# A nanobody against a RelE/StbE family toxin

Target, a RelE/StbE family addiction module toxin from the Terrabacteria group: MNYQIKFIPEALNDMKRLDHSVQPQVVKGIQKVSQNPVSINQGGYGKPLGNKDGTNLAGLYKIKFRGIGIRVVYSVEEHDGVMNIIVVSVRADNQVYQEAAKRRTKHDL

Starting nanobody: QLQLVESGGGLVQAGGSMRLSCAASRNIDDFPVGWHRQAPGKQRELVAKIFLSVTDYADSVKGRFTISRDNTKNTVYLQMNSLKVEDTAVYYCAAYDTLAGVEYWGQGTQVTVSS

Predicted complex (target, then binder):
Amino acid sequence: MNYQIKFIPEALNDMKRLDHSVQPQVVKGIQKVSQNPVSINQGGYGKPLGNKDGTNLAGLYKIKFRGIGIRVVYSVEEHDGVMNIIVVSVRADNQVYQEAAKRRTKHDL
Amino acid sequence: QLQLVESGGGLVQAGGSMRLSCAASRNIDDFPVGWHRQAPGKQRELVAKIFLSVTDYADSVKGRFTISRDNTKNTVYLQMNSLKVEDTAVYYCAAYDTLAGVEYWGQGTQVTVSS
Repeated sequence: MNYQIKFIPEALNDMKRLDHSVQPQVVKGIQKVSQNPVSINQGGYGKPLGNKDGTNLAGLYKIKFRGIGIRVVYSVEEHDGVMNIIVVSVRADNQVYQEAAKRRTKHDL
Repeated sequence: QLQLVESGGGLVQAGGSMRLSCAASRNIDDFPVGWHRQAPGKQRELVAKIFLSVTDYADSVKGRFTISRDNTKNTVYLQMNSLKVEDTAVYYCAAYDTLAGVEYWGQGTQVTVSS
């Protein structure tokens, strides 16, 4: 059924920094994806990441909120039913993905 | 450790109003907090939730109930207006620590709506 949503501390801070006008769309989008966050190639909502400019992002997924320019990067623990939110950002693509890789390593995700 | 204590329940006539309080033993500003209710013989259901600036409600209570919080008091409220007999239930406060992945529940407060 729904995966448990967990935030790493940095991602929770990212959420708090969002403008209140955009927080609802991001919260609801994360909740929708949590219903089946695995890869779209497996019938889920998850858009897998791979290598981006020499950064290994295998095993990570993104959510893109096109109208508000926000991206969410997350990982999935399929066996335990956990969706880990790693980054919530308005920033340019490369910096978001470098930050995601850094945070992933710090938190062993 | 987080303790949640609900208060404000009791007996009220249909059409009346009541405010429930959920007092937390420490800061819960960053926690998703929800009010749930369980009527006799029924499954527990989510009534309202608040996370950061985002609120959401069950269809059965939209327009009648309002969830809010006072972060200076570590307290979340449920304002219930235009109460109906079918709102009779034990109401529970739940807070979810998204960092730890742990959900905390209060012991509940009874709301009884008489016709």

The site joins a target strand, Q4 to F7, to a mostly helical surface bearing P9, L12, M15, K16, H20, Q23, P24, V27 and Q31. The binder's CDR3 lies along the strand, while CDR1 and CDR2 mainly face the helices. Numbering is sequential along each chain, not an antibody scheme, and every swap is in the binder. All structures and binding outcomes here come from computation, not experiment.

## CDR1, CDR2 and the helical face

The first design, F51M, is predicted to decrease affinity sharply. In the starting design, F51 of CDR2 nests among target F7, L12 and V27; with methionine, the binder cannot be placed reliably. A flexible chain is probably a poor substitute for a broad ring in this hydrophobic patch.

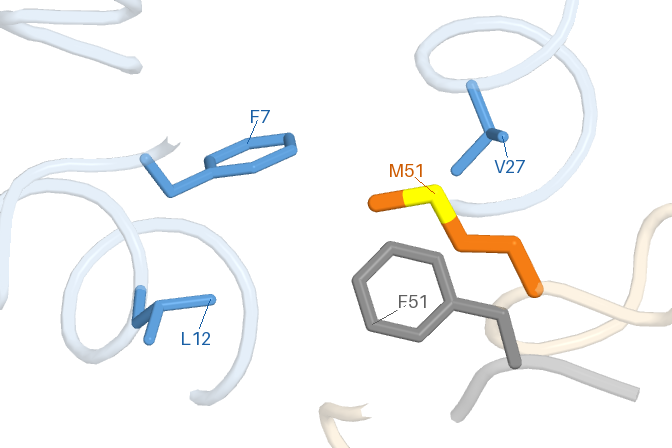
F51M beside target F7, L12 and V27, with the old side chain gray, the new one orange and target residues blue. The close-ups each come from a single predicted structure, whose polar contacts are dashed; the text follows the consensus of the predictions, so the two can differ.

With D30M, the binder is expected to grip far more loosely than the starting design. D30 of CDR1 leans on target L12 and K16 and forms a salt bridge with the lysine. Methionine cannot pair with that charge, which may be why no convincing complex emerges.

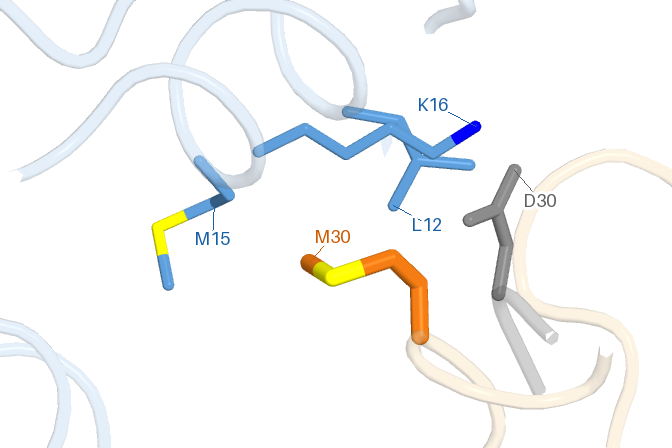
D30M beside target L12, M15 and K16.

The predicted effect of K49H+L52N+L99I is strongly negative. Binder K49 only grazes target Q31, but L52 covers target M15 and Q23, and L99 of CDR3 covers target P9 and L12. One leucine turns polar and the other changes its branching, but the placement becomes uncertain and the blame cannot be divided.

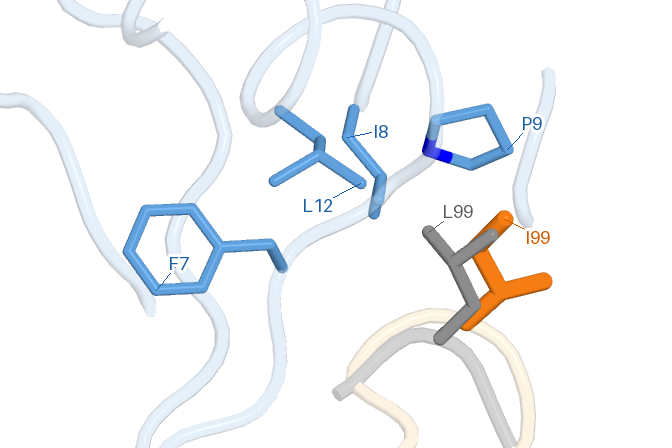
L99I beside target F7, I8, P9 and L12.

L52H alone greatly lowers predicted affinity. Again there is no dependable binding mode. I suspect target M15 is better served by a greasy leucine than by a polar ring.

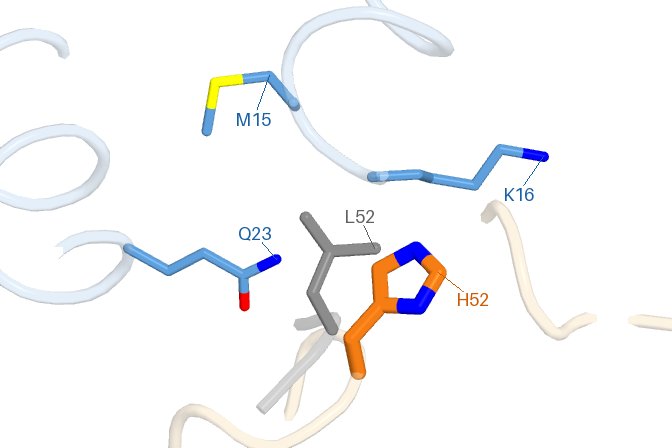
L52H, laid onto the earlier design's pose, beside target M15, K16 and Q23.

Once K49H+L99E+G101Q is made, the modelled grip is far looser. Glutamate would bring a charge against nonpolar target P9 and L12, and glutamine replaces a glycine whose backbone hydrogen-bonds to target Q4. The charge is a plausible culprit, though no swap is isolated and the new contacts are unknown.

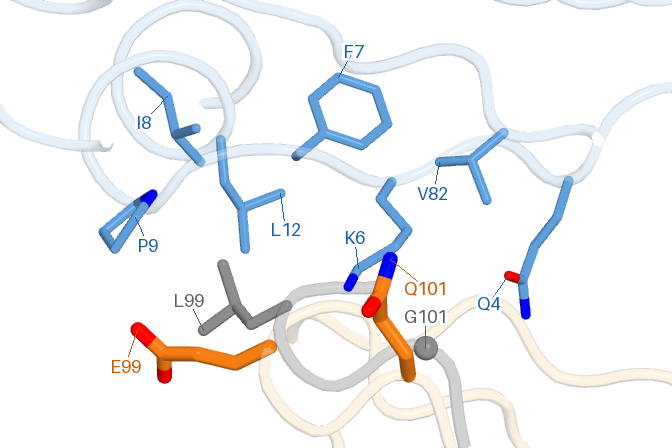
L99E and G101Q, laid onto the earlier design's pose, near target Q4, K6, P9 and L12.

By itself, K49H has a positive predicted effect. Histidine brushes target Q31 just as lysine did, so the contacts do not explain the gain. It does suggest that the earlier triple swaps suffered from their other members. K49H is carried forward in the best design so far.

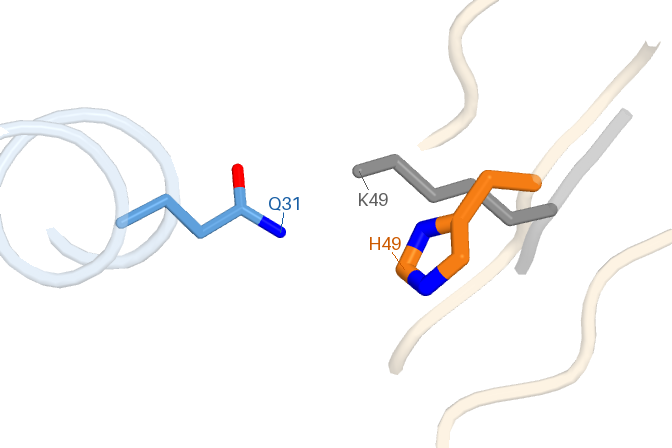
K49H beside target Q31.

Adding F51L+L52V+A100L decreases computed affinity steeply. Both CDR2 side chains shrink, while binder A100, which only skims target K6, grows. No trustworthy complex results; staying hydrophobic is apparently not enough when size and shape change.

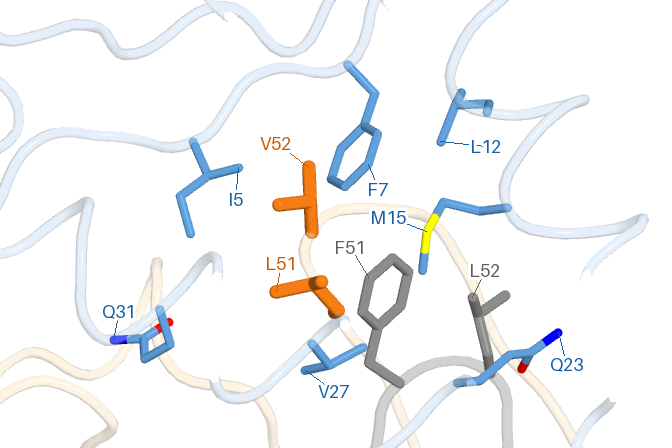
F51L and L52V near target F7, L12, M15, Q23 and V27.

## The margins of the site

With G101L, the binder is predicted to grip about as tightly as the best design so far. Leucine trades the backbone hydrogen bond to target Q4 for packing against target Q4, K6 and V82. Meanwhile binder Y96 loses its packing with target Q4 and I5, and binder L99 with target F7. Gains and losses seem to cancel, and glycine stays.

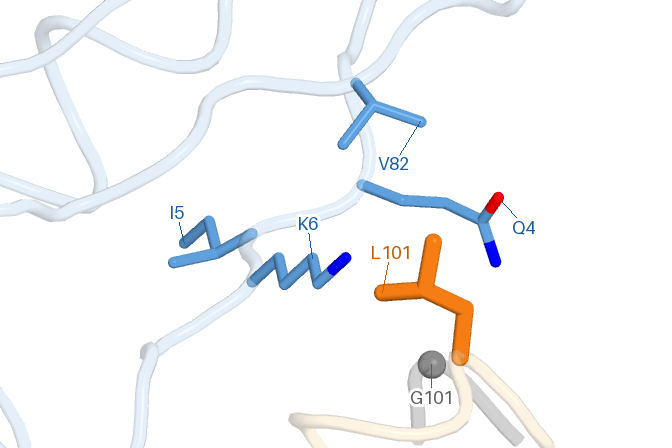
G101L beside target Q4, I5, K6 and V82.

The modelled effect of V54A is positive. In CDR2, valine touched target Q23, P24 and V27; alanine keeps the latter two, and neighbouring binder S53 gains a hydrogen bond to the backbone of target H20. The smaller side chain may let the loop settle closer. V54A joins K49H in the best design so far.

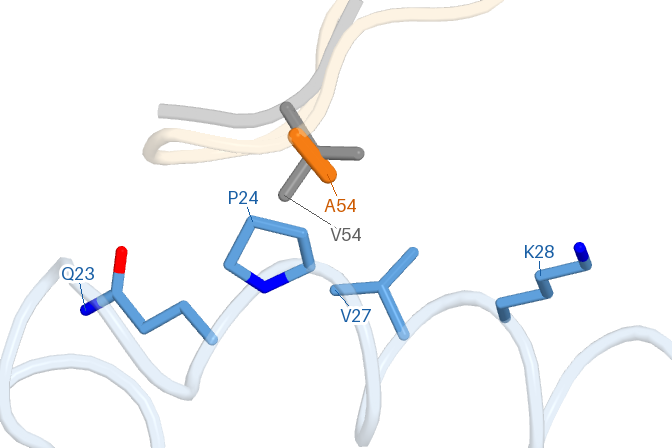
V54A beside target Q23, P24, V27 and K28.

## CDR3 along the strand, and the loops beside it

D30G+H49W+T98G greatly decreases predicted affinity. Tryptophan gains packing against target V27 and Q31, but G30 gives up the salt bridge to target K16, which binder D29 takes over, and G98 loses the backbone pairing and packing with target F7. Binder Y96 also loses its hydrogen bond to target I5, and binder L99 leaves target P9 and L12. Glycine's flexibility may loosen CDR3, though the swaps cannot be separated.

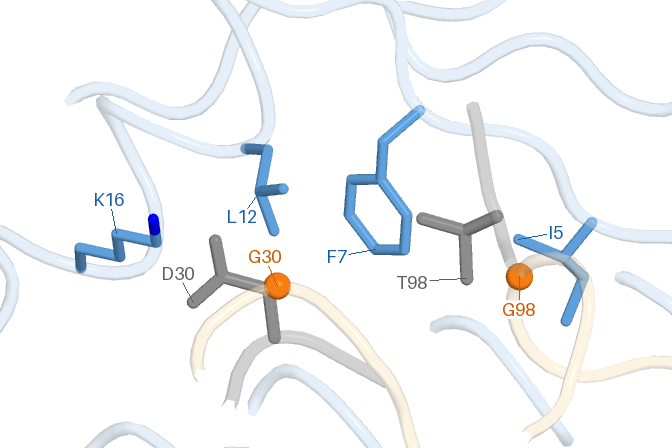
T98G and D30G beside target I5, F7, L12 and K16.

Once P32V+H49K+T98P is made, the binder is expected to grip more tightly. Binder position 32 makes no lasting target contact before or after, the restored K49 grazes target Q31, and P98 keeps threonine's packing and backbone hydrogen bond with target F7. Proline has no amide hydrogen, so it must be the acceptor. It may stiffen CDR3 helpfully, but the contacts do not explain the gain or single out a swap. All three are carried forward with V54A.

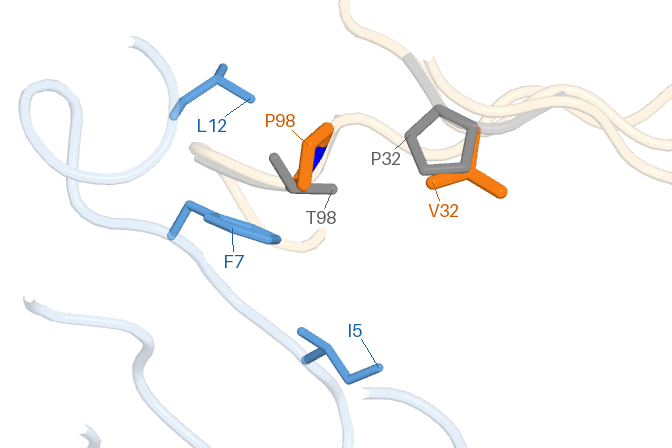
T98P and P32V with target I5, F7 and L12.

The predicted effect of L99F is negative. Leucine spans target F7, P9 and L12, whereas phenylalanine holds only P9. The flat ring seems unable to fit where the branched chain sits.

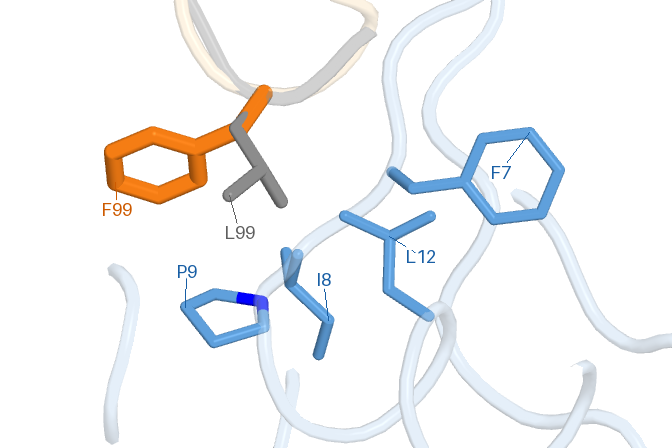
L99F beside target F7, I8, P9 and L12.

D30E+L52G+Y96V cuts computed affinity severely. It lengthens the acid facing target K16, removes the side chain covering target M15 and Q23, and shrinks the one lying on target Q4 and I5. Any of these could hurt, and the binder's position is too uncertain to say which does.

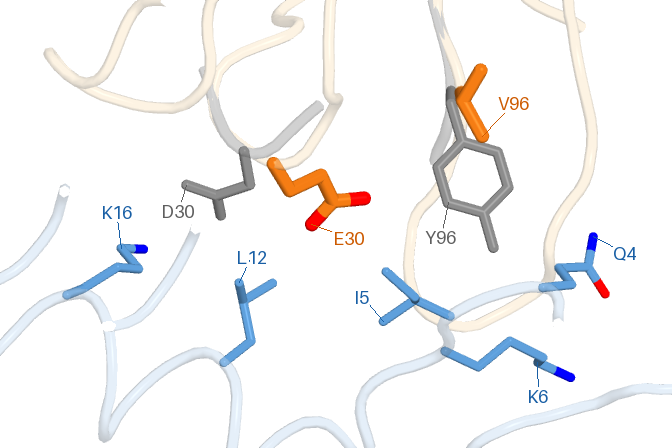
D30E and Y96V, laid onto the earlier design's pose, near target Q4, I5, L12 and K16.

With V33M, the predicted grip is about the same. Neither residue at this CDR1 position engages the target consistently, which fits the result. Valine stays.

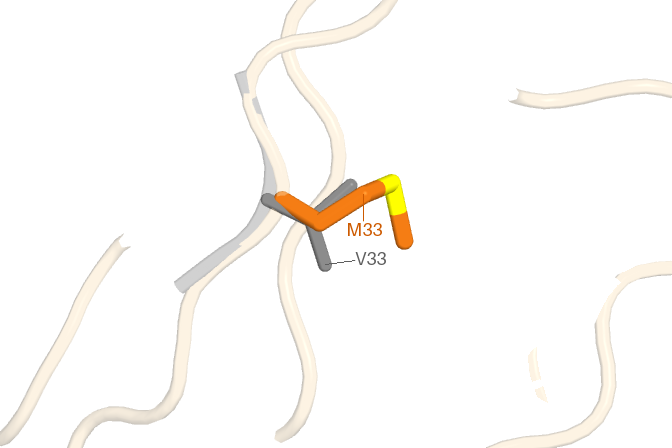
V33M, with no target residue near enough to draw.

P98Y has a negative effect on modelled binding. Tyrosine keeps the backbone bond to target F7 and reaches target I5, and binder Y96 gains a hydrogen bond to target Q4. However, binder F51 loses its contact with target F7. That loss, or the loss of proline's rigidity, may outweigh the additions.

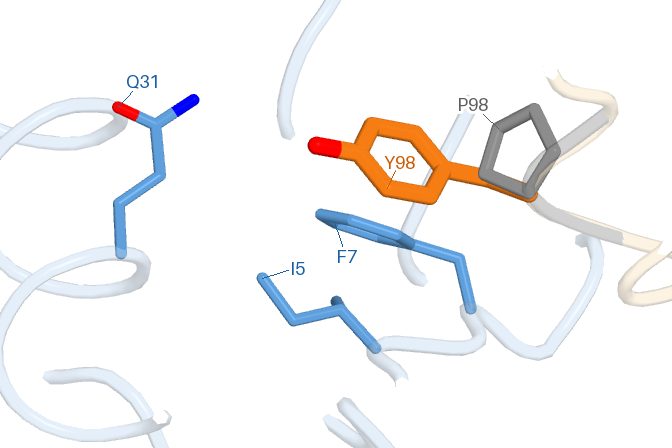
P98Y beside target I5, F7 and Q31.

D30I decreases predicted affinity. Isoleucine still rests on target L12 but loses both the packing and the salt bridge with target K16, and binder S53 loses packing against target Q23. As with methionine, a nonpolar side chain seems not to make up for the missing charge.

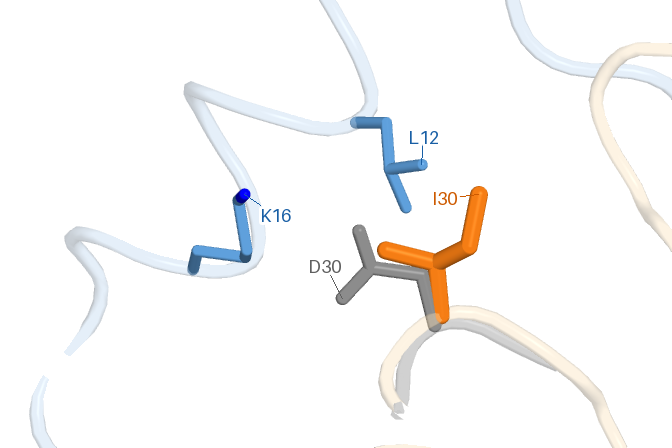
D30I beside target L12 and K16.

After A100S, the binder is expected to hold about as tightly as the best design so far. Serine, like alanine, only skims target K6, so the hydroxyl appears to add little. Alanine stays.

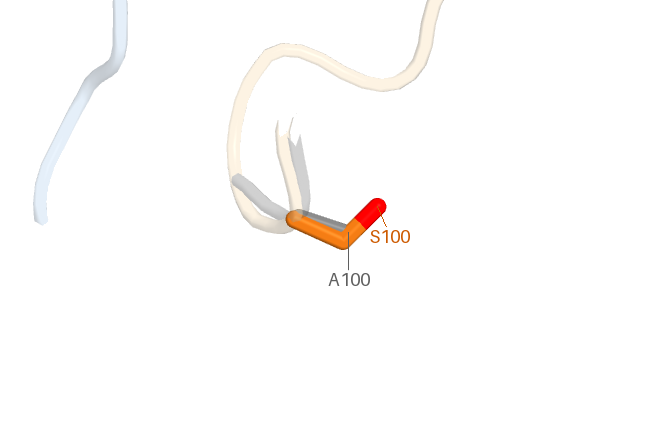
A100S, with no target residue near enough to draw.

## The whole interface

The best design overall is P32V+V54A+T98P, with binder position 49 back at lysine. It is predicted to bind far better than the starting design, and its interface is modelled with confidence.

Final nanobody: QLQLVESGGGLVQAGGSMRLSCAASRNIDDFVVGWHRQAPGKQRELVAKIFLSATDYADSVKGRFTISRDNTKNTVYLQMNSLKVEDTAVYYCAAYDPLAGVEYWGQGTQVTVSS

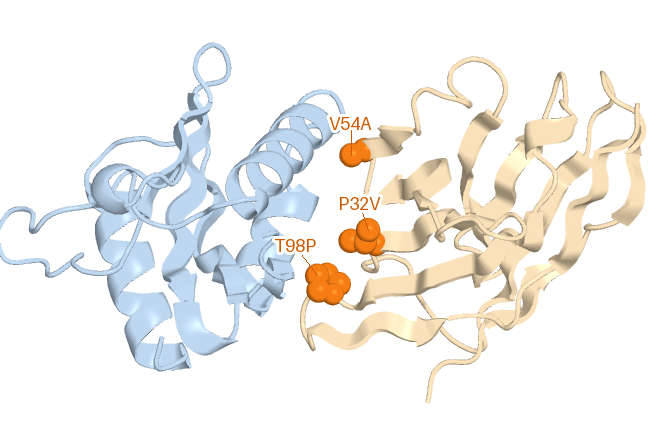
The final complex, with the target pale blue, the binder pale orange and side chains that differ from the start as orange spheres.

On the helical face, the predictions favor closely fitted hydrophobic residues: binder F51 against target F7, L12 and V27, binder L52 over target M15 and Q23, and binder L99 across target F7, P9 and L12. Around these, they favor aspartate at binder position 30 to pair with target K16, and a small alanine at binder position 54, beside the S53 that hydrogen-bonds to target H20 and Q23.

Along the strand, they favor keeping the hydrogen bonds from binder Y96 and position 98 to the backbone of target I5 and F7. Proline suits position 98, at least in company with binder V32 and K49. Binder positions 33, 100 and 101 tolerate the single swaps tried without predicted benefit.

The predictions argue against removing the charge at binder position 30, replacing the ring at 51, putting polar or smaller residues at 52, and putting aromatic rings at 98 or 99. Glycine at 30 or 98 is also suspect, although those swaps were tried only together. Extra contacts bring no predicted gain here when they come at the cost of the existing fit.